# Designing a minibinder against a DUF1844 protein

The target was a DUF1844 domain-containing protein from an Omnitrophica bacterium.

Target sequence: MDHLSGAHEDKQRNVDVNFVNYITSLGLQALIFLGETPSPISGRTEKNLDQARILIDTLVMLQAKTRGNLNEQEDSLLTASIYELQIKYTEVIKADGFLGEEER

Starting binder, 67 residues: SSELERLFREVREALKRVFPGNPRAFEQFVDTLAQIVRIAESNDDDPSAEPKVIRAFRILLRILRRV

The predicted pose of the binder on its target:
Amino acid sequence: MDHLSGAHEDKQRNVDVNFVNYITSLGLQALIFLGETPSPISGRTEKNLDQARILIDTLVMLQAKTRGNLNEQEDSLLTASIYELQIKYTEVIKADGFLGEEER
Amino acid sequence: SSELERLFREVREALKRVFPGNPRAFEQFVDTLAQIVRIAESNDDDPSAEPKVIRAFRILLRILRRV
């Protein structure tokens, strides 16, 4: 109660927009390391599956550390991000030729 | 291509819903995606670049639509 005087924000928001921005940025960075998009900075593919794994594991760690502290939208974003990126990570590893991925 | 441009617009609309009341974060993220689109569309030497970005944008859209 006594710390409500930070009046620069929209005072009715329950969603932490910095959290949402952070999660979406980590998700895009994971896609860059998965080699699915070029880096917007270098203009090149910067595929690095070890770094992609670290980012996905970071999202899982954040989910555990924030348990009980996320609203429904924040939880959905984080859960969907982990789910989709884990699936894509598996697909990229198969396509990298270790498993000999063939398109049908 | 028109498919990538269409997906970019769909992702942009979905992002608008995720960043309500934070136009700076929205604009920065959209600018990043626009740069990715430009890079993918200008890469004549790698015909797989644009299909990959299309698939990545579909992933982003699935994530954002669950919010």

The site on the target comprised one helical surface around Asn21, Leu28 and Leu31, another from Gln73 to Lys88, and a loop from Gly35 to Thr45. The binder met it mainly through helices 2 and 3. All structures and outcomes here were predicted by computation, and none was verified by measurement.

Each candidate was built on the baseline, meaning the best design so far, and compared with it. Residues belong to the binder unless identified as the target's.

Candidate 1. The mutant with Pro20 to Gly and Ala56 to Leu was predicted to bind less avidly than the baseline. Loop position 20 made no lasting contact in either form. In helix 3, Ala56 had rested against the target's Glu36, whereas leucine reached target Leu28, Leu31 and Thr37. The backbone hydrogen bond between Val53 and target Glu36 disappeared, suggesting that the added bulk displaced the target loop.

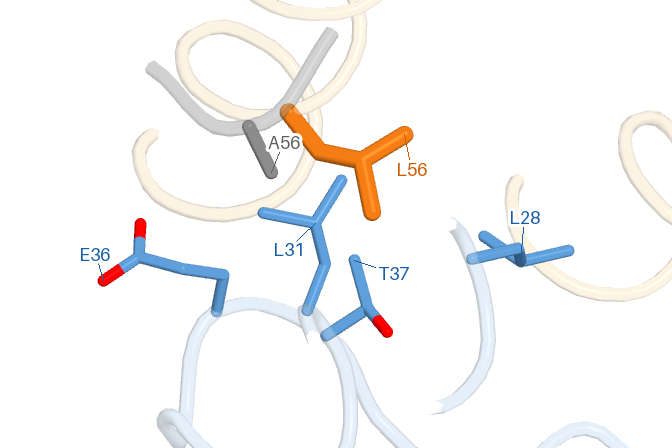
Ala56 to Leu beside target Leu28, Leu31, Glu36 and Thr37, with the old side chain gray, the new one orange and target residues blue. In every panel, a dashed line is a polar contact in that particular model; the text counts only contacts that most of the models share.

Candidate 2. Under Asn22 to Ala and Ile63 to Asn, predicted affinity fell sharply. Loop residue Asn22 had touched target Val17, and Ile63 in helix 3 had covered target Ala80, Ser81 and Glu84. The candidate could not be placed reliably, so lost hydrophobic packing was only a plausible cause.

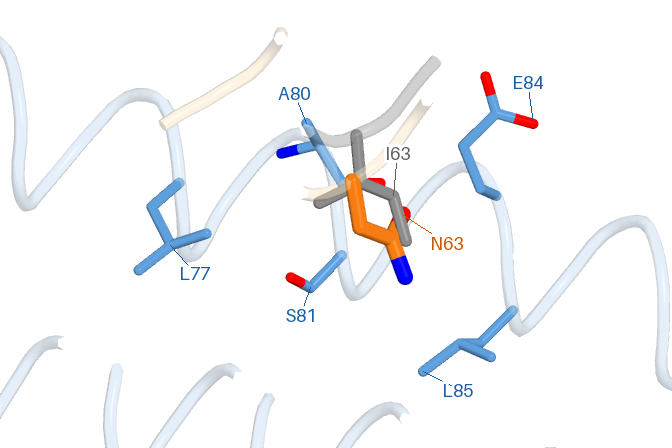
Ile63 to Asn, overlaid on the baseline pose, near target Ala80, Ser81 and Glu84.

Candidate 3. With Phe29 to Tyr and Ile39 to His, both in helix 2, the binder's computed affinity hardly moved. Both kept the old packing and added hydrogen bonds to the target backbone, tyrosine at Thr24 and histidine at Pro40. These bonds may only have repaid the cost of stripping water from polar groups. The baseline stayed unchanged.

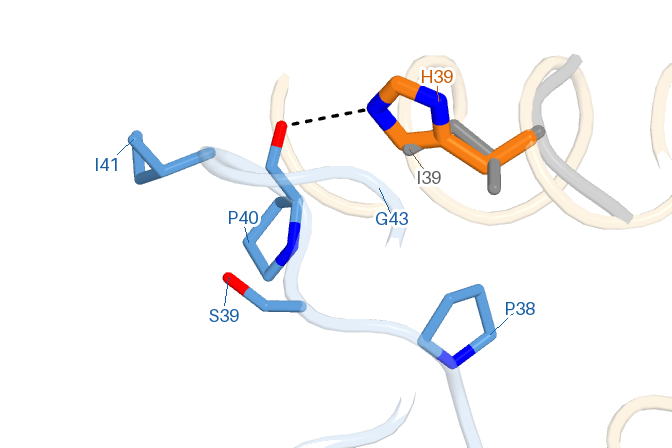
Ile39 to His beside target Pro38, Pro40 and Gly43.

Candidate 4. Checked in silico, Phe29 to Thr with Ile39 to Tyr looked like a major downgrade. Phe29 had lain against target Thr24 and Leu28, but threonine only grazed target Asn21 and Thr24. Tyr39 gained a hydrogen bond to the backbone of target Gly43 and lost target Pro40, while Val53 lost its backbone bond. Either substitution could have loosened the fit.

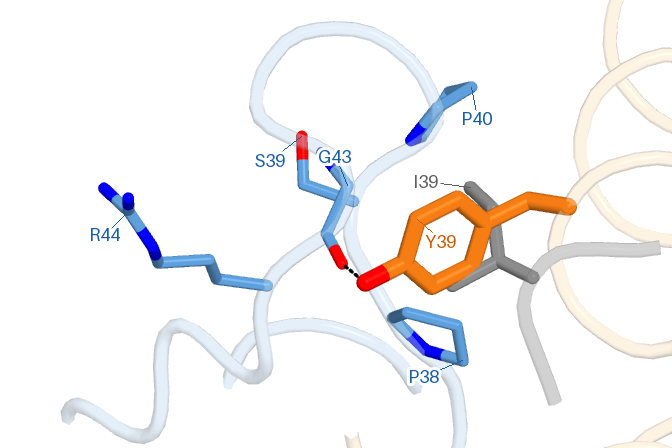
Ile39 to Tyr beside target Pro38, Pro40 and Gly43.

Candidate 5. The mutant carrying Phe19 to Glu and Ile39 to Val was expected to bind far less avidly. Loop residue Phe19 had covered target Val20 and Asn21, and Ile39 had met target Pro38, Pro40 and Gly43. No trustworthy complex emerged, perhaps because a charge replaced an aromatic contact while valine offered less reach.

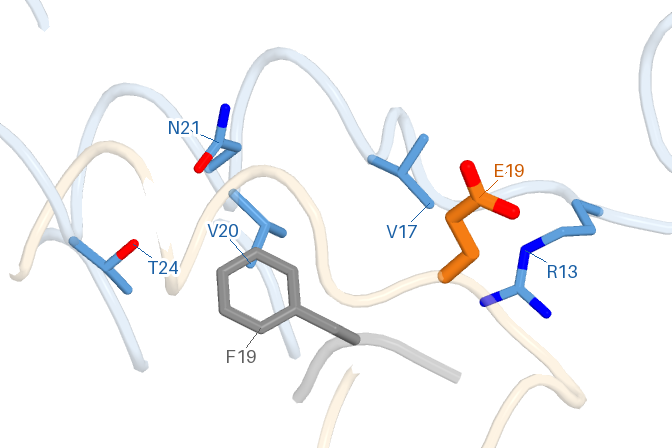
Phe19 to Glu, overlaid on the baseline pose, near target Val17, Val20 and Asn21.

Candidate 6. Under Gly21 to Asp and Ala56 to Phe, modelled affinity dropped steeply. Loop position 21 had no stable contact before or after. Phe56 kept target Glu36 and added target Leu28, Leu31 and Thr37, but Leu33 and Ile36 both lost their hold on target Leu28. The ring seemed to gain contacts at its neighbors' expense.

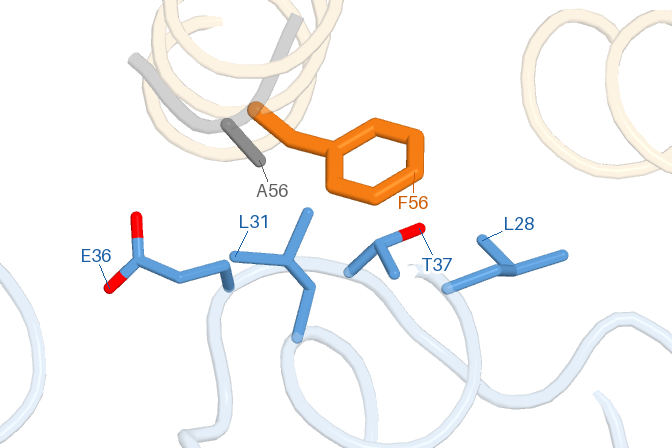
Ala56 to Phe among target Leu28, Leu31, Glu36 and Thr37.

Candidate 7. With Lys52 to Trp and Ile63 to Gly, the binder's predicted affinity moved far downward. Lys52, in helix 3, had leaned on target Glu36, and the new arrangement was too uncertain to read. Glycine removed the side chain facing target Ala80, Ser81 and Glu84, and its flexibility may also have weakened the helix.

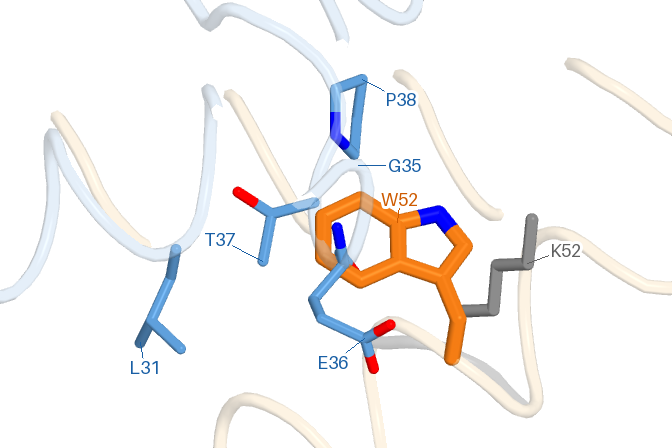
Lys52 to Trp, overlaid on the baseline pose, near target Gly35, Glu36 and Thr37.

Candidate 8. In the model, Phe29 to Ala with Val67 to Lys looked like a severe downgrade. Position 29 gave up target Thr24 and Leu28, and terminal position 67 gave up target Gln73 and Leu77. Neither replacement found a lasting partner. Thr32 picked up target Leu28, apparently too little to replace two hydrophobic patches.

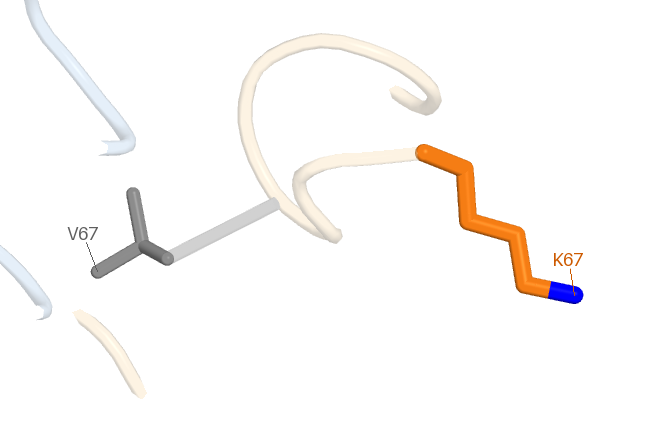
Val67 to Lys, with the old binder overlaid on the new pose and no target residue near enough to draw.

Candidate 9. The mutant with Lys52 to His and Ala56 to Asn was predicted to bind much less avidly. Both original residues had touched target Glu36, and the candidate found no dependable placement. Losing a positive charge near that glutamate, or crowding it with asparagine, could have been responsible.

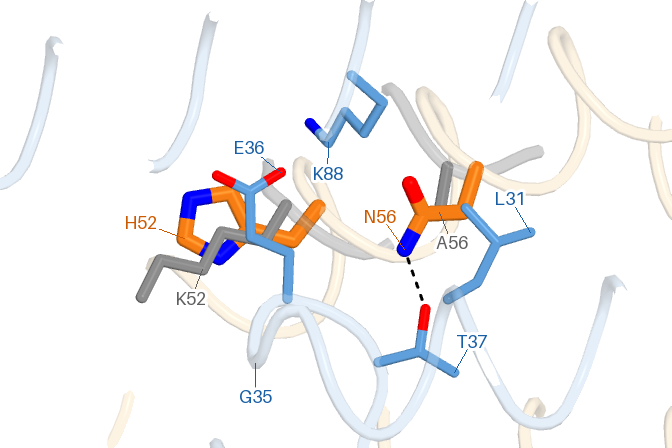
Ala56 to Asn and Lys52 to His near target Leu31, Gly35 and Glu36.

Candidate 10. Under Arg55 to Leu and Ala56 to Glu, computed affinity went down sharply. In helix 3, leucine removed a positive charge that had sat near target Lys88, but glutamate put a negative one where alanine had met target Glu36. Repulsion was a reasonable guess, though the predicted complex was too uncertain to show it.

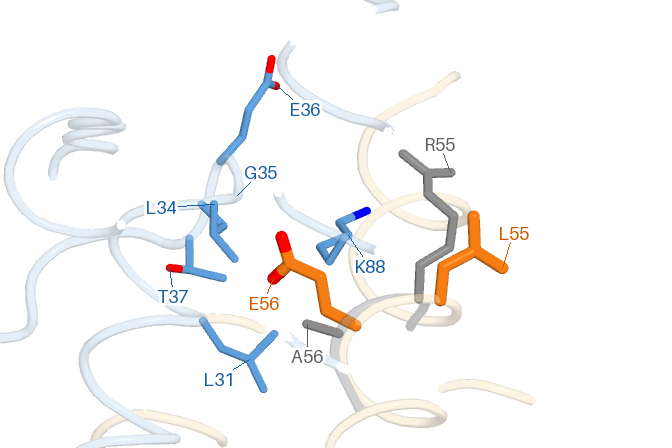
Ala56 to Glu and Arg55 to Leu near target Leu31, Glu36 and Lys88.

Candidate 11. With Thr32 to Ile and Ile39 to Leu, the binder's modelled affinity moved downward. Position 32, in helix 2, still touched target Pro40. Leu39 kept target Pro38 and Gly43 but let go of that Pro40, and Leu60 lost target Leu31. Since leucine and isoleucine differ only in branching, shape may have mattered against this loop.

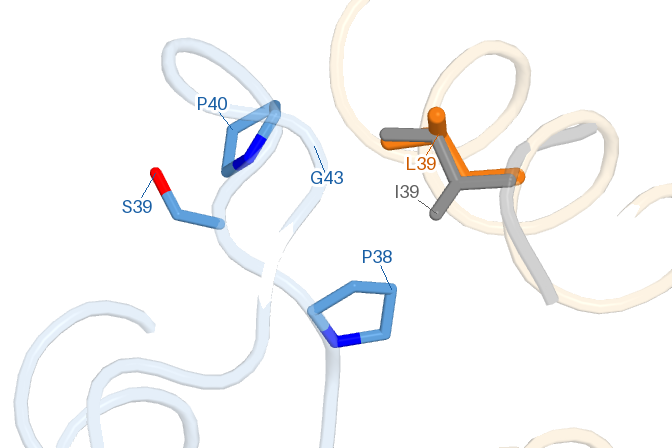
Ile39 to Leu beside target Pro38, Pro40 and Gly43.

Candidate 12. Checked in silico, Phe29 to His with Lys52 to Arg looked like an upgrade. His29 kept target Thr24, exchanged target Leu28 for Ser25, and hydrogen-bonded to target Asn21. Arg52 stayed against target Glu36 and added hydrogen bonds to the target's Gly35 backbone and Thr45, as its several donor groups allow. These bonds probably outweighed the packing lost by Ile36 and Leu60, though neither substitution could be credited alone. Both entered the baseline.

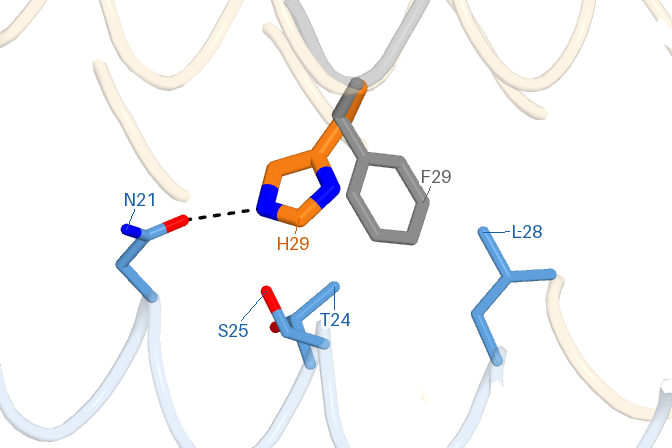
Phe29 to His beside target Asn21, Thr24, Ser25 and Leu28.

Candidate 13. The mutant carrying Ile36 to Val and Arg52 to Glu was expected to bind far less avidly than the new baseline. Ile36, in helix 2, had fitted against target Thr37, Pro38 and Pro40. No reliable pose emerged, but valine shortened that side chain, while glutamate removed arginine's hydrogen bond donors and may have repelled target Glu36.

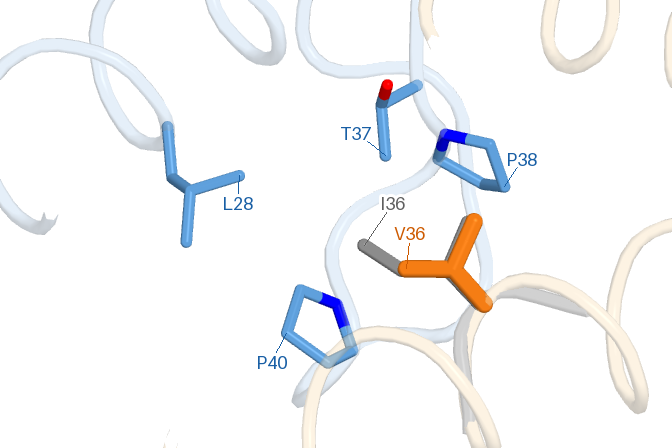
Ile36 to Val near target Leu28, Thr37, Pro38 and Pro40.

Candidate 14. Under Arg62 to Tyr and Ile63 to Lys, predicted affinity fell steeply. Arg62, in helix 3, had formed a salt bridge with target Glu84, whereas tyrosine held no steady contact. Lys63 took over that bridge and hydrogen-bonded to target Ser81, but Ala56, Ile59 and Arg66 each lost packing. Confining a charge where isoleucine had sat may have cost more than the new bonds returned.

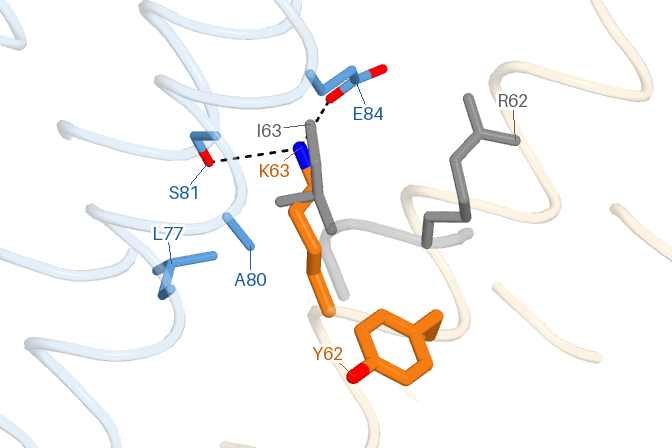
Ile63 to Lys and Arg62 to Tyr beside target Leu77, Ala80, Ser81 and Glu84.

Candidate 15. With Arg55 to Asn and Arg66 to Ala, both in helix 3, the binder's computed affinity moved upward. In this baseline, Arg55 had formed a salt bridge with target Glu36 while sitting near the like charge of target Lys88; asparagine only brushed that glutamate. Arg66 had rested on target Ala80, whereas alanine just skimmed it and target Ser76. Relief of repulsion may have helped, but no new bond explained the gain. Both substitutions were carried forward.

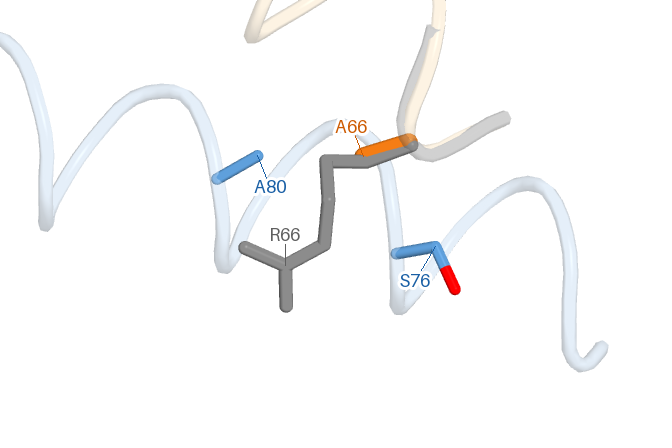
Arg66 to Ala beside target Ser76 and Ala80.

Candidate 16. In the model, His29 to Trp with Val67 to Ala looked like an improvement. Tryptophan preserved histidine's hydrogen bond to target Asn21 and its packing against target Thr24 and Ser25, and also reached target Leu28. Ile36 regained that leucine as Thr32 and Leu33 left it. Ala67 kept target Leu77 but lost target Gln73. A broad ring with a hydrogen bond donor plausibly suited this partly polar patch, although its effect was not isolated. Both substitutions joined the baseline.

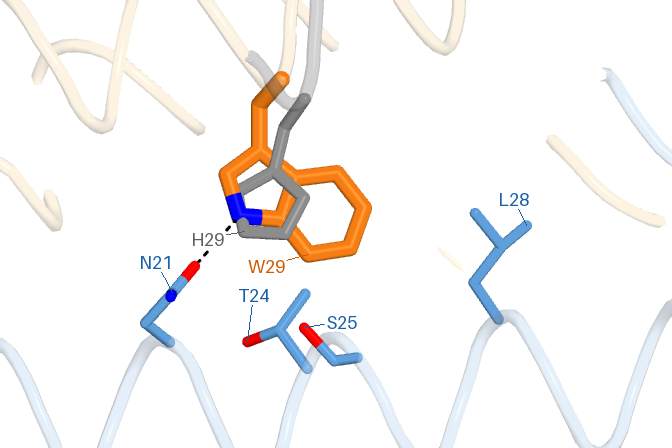
His29 to Trp beside target Asn21, Thr24, Ser25 and Leu28.

Candidate 17. The mutant with Ala56 to Glu and Ala67 to Leu was predicted to bind much less avidly. Leu67 kept target Leu77 and added target Val20 and Gln73. Glu56 reached target Leu31 but brought its charge close to target Glu36, and Val53 lost both its backbone bond and its contact with target Thr37. Repulsion probably disturbed the pairing with the loop.

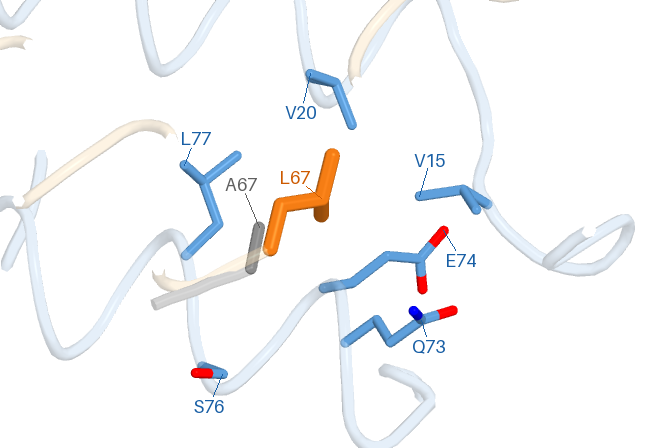
Ala67 to Leu near target Val20, Gln73 and Leu77.

Candidate 18. Under Asn22 to Asp and Thr32 to Val, predicted affinity held about steady. Position 22 still met target Val17 and position 32 still met target Pro40, probably because each replacement resembled the original in shape. Asn55 gained a hydrogen bond to target Glu36 without evident benefit, and neither substitution was kept.

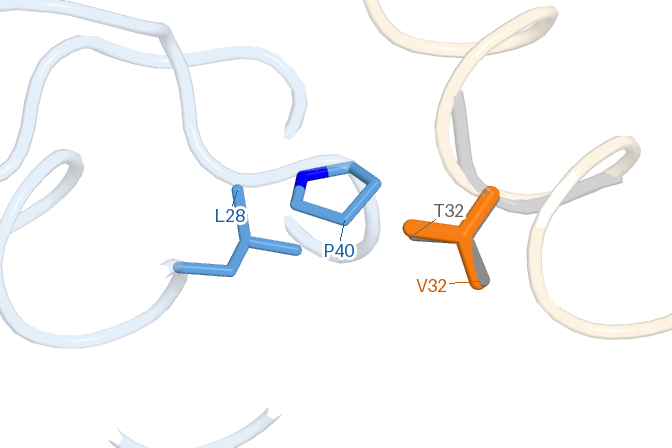
Thr32 to Val beside target Leu28 and Pro40.

The best design was candidate 16, which differed from the start by Phe29 to Trp, Lys52 to Arg, Arg55 to Asn, Arg66 to Ala and Val67 to Ala. It was predicted to bind far better than the starting design, and its interface was modelled with confidence.

Final sequence: SSELERLFREVREALKRVFPGNPRAFEQWVDTLAQIVRIAESNDDDPSAEPRVINAFRILLRILRAA

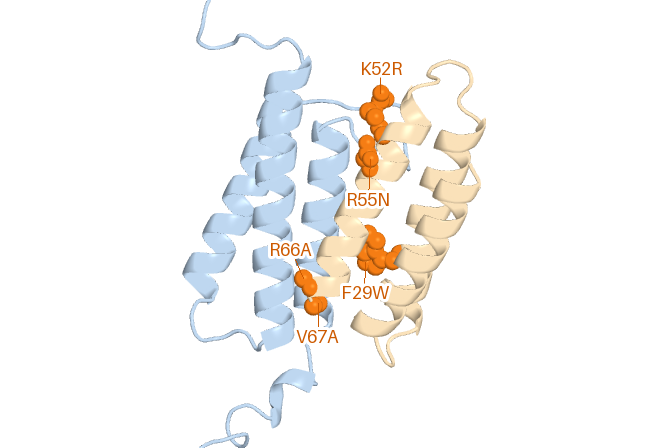
The final complex, with the target pale blue, the binder pale orange and the side chains that differ from the start as orange spheres.

Against the target's helices, the predictions favored an aromatic residue at position 29, with tryptophan in the best design spanning target Asn21 and Leu28. They also favored keeping hydrophobic Phe19 and Ile63, and the salt bridge from Arg62 to target Glu84. Ile59, never varied, lay against target Leu31 and Lys88. Along the target loop, they favored isoleucine at positions 36 and 39, a long hydrogen bond donor such as arginine at 52, and a small alanine at 56, which appeared to leave room for the backbone bond between Val53 and target Glu36. Smaller, neutral residues served at positions 55, 66 and 67.

The predictions disfavored bulk or negative charge at 56, small residues at 29, glutamate at 19 or 52, and glycine or polar residues at 63. Because every substitution came paired with another, these preferences remained inferences. Across the candidates, extra contacts brought no predicted gain when the backbone bond to the target loop was lost.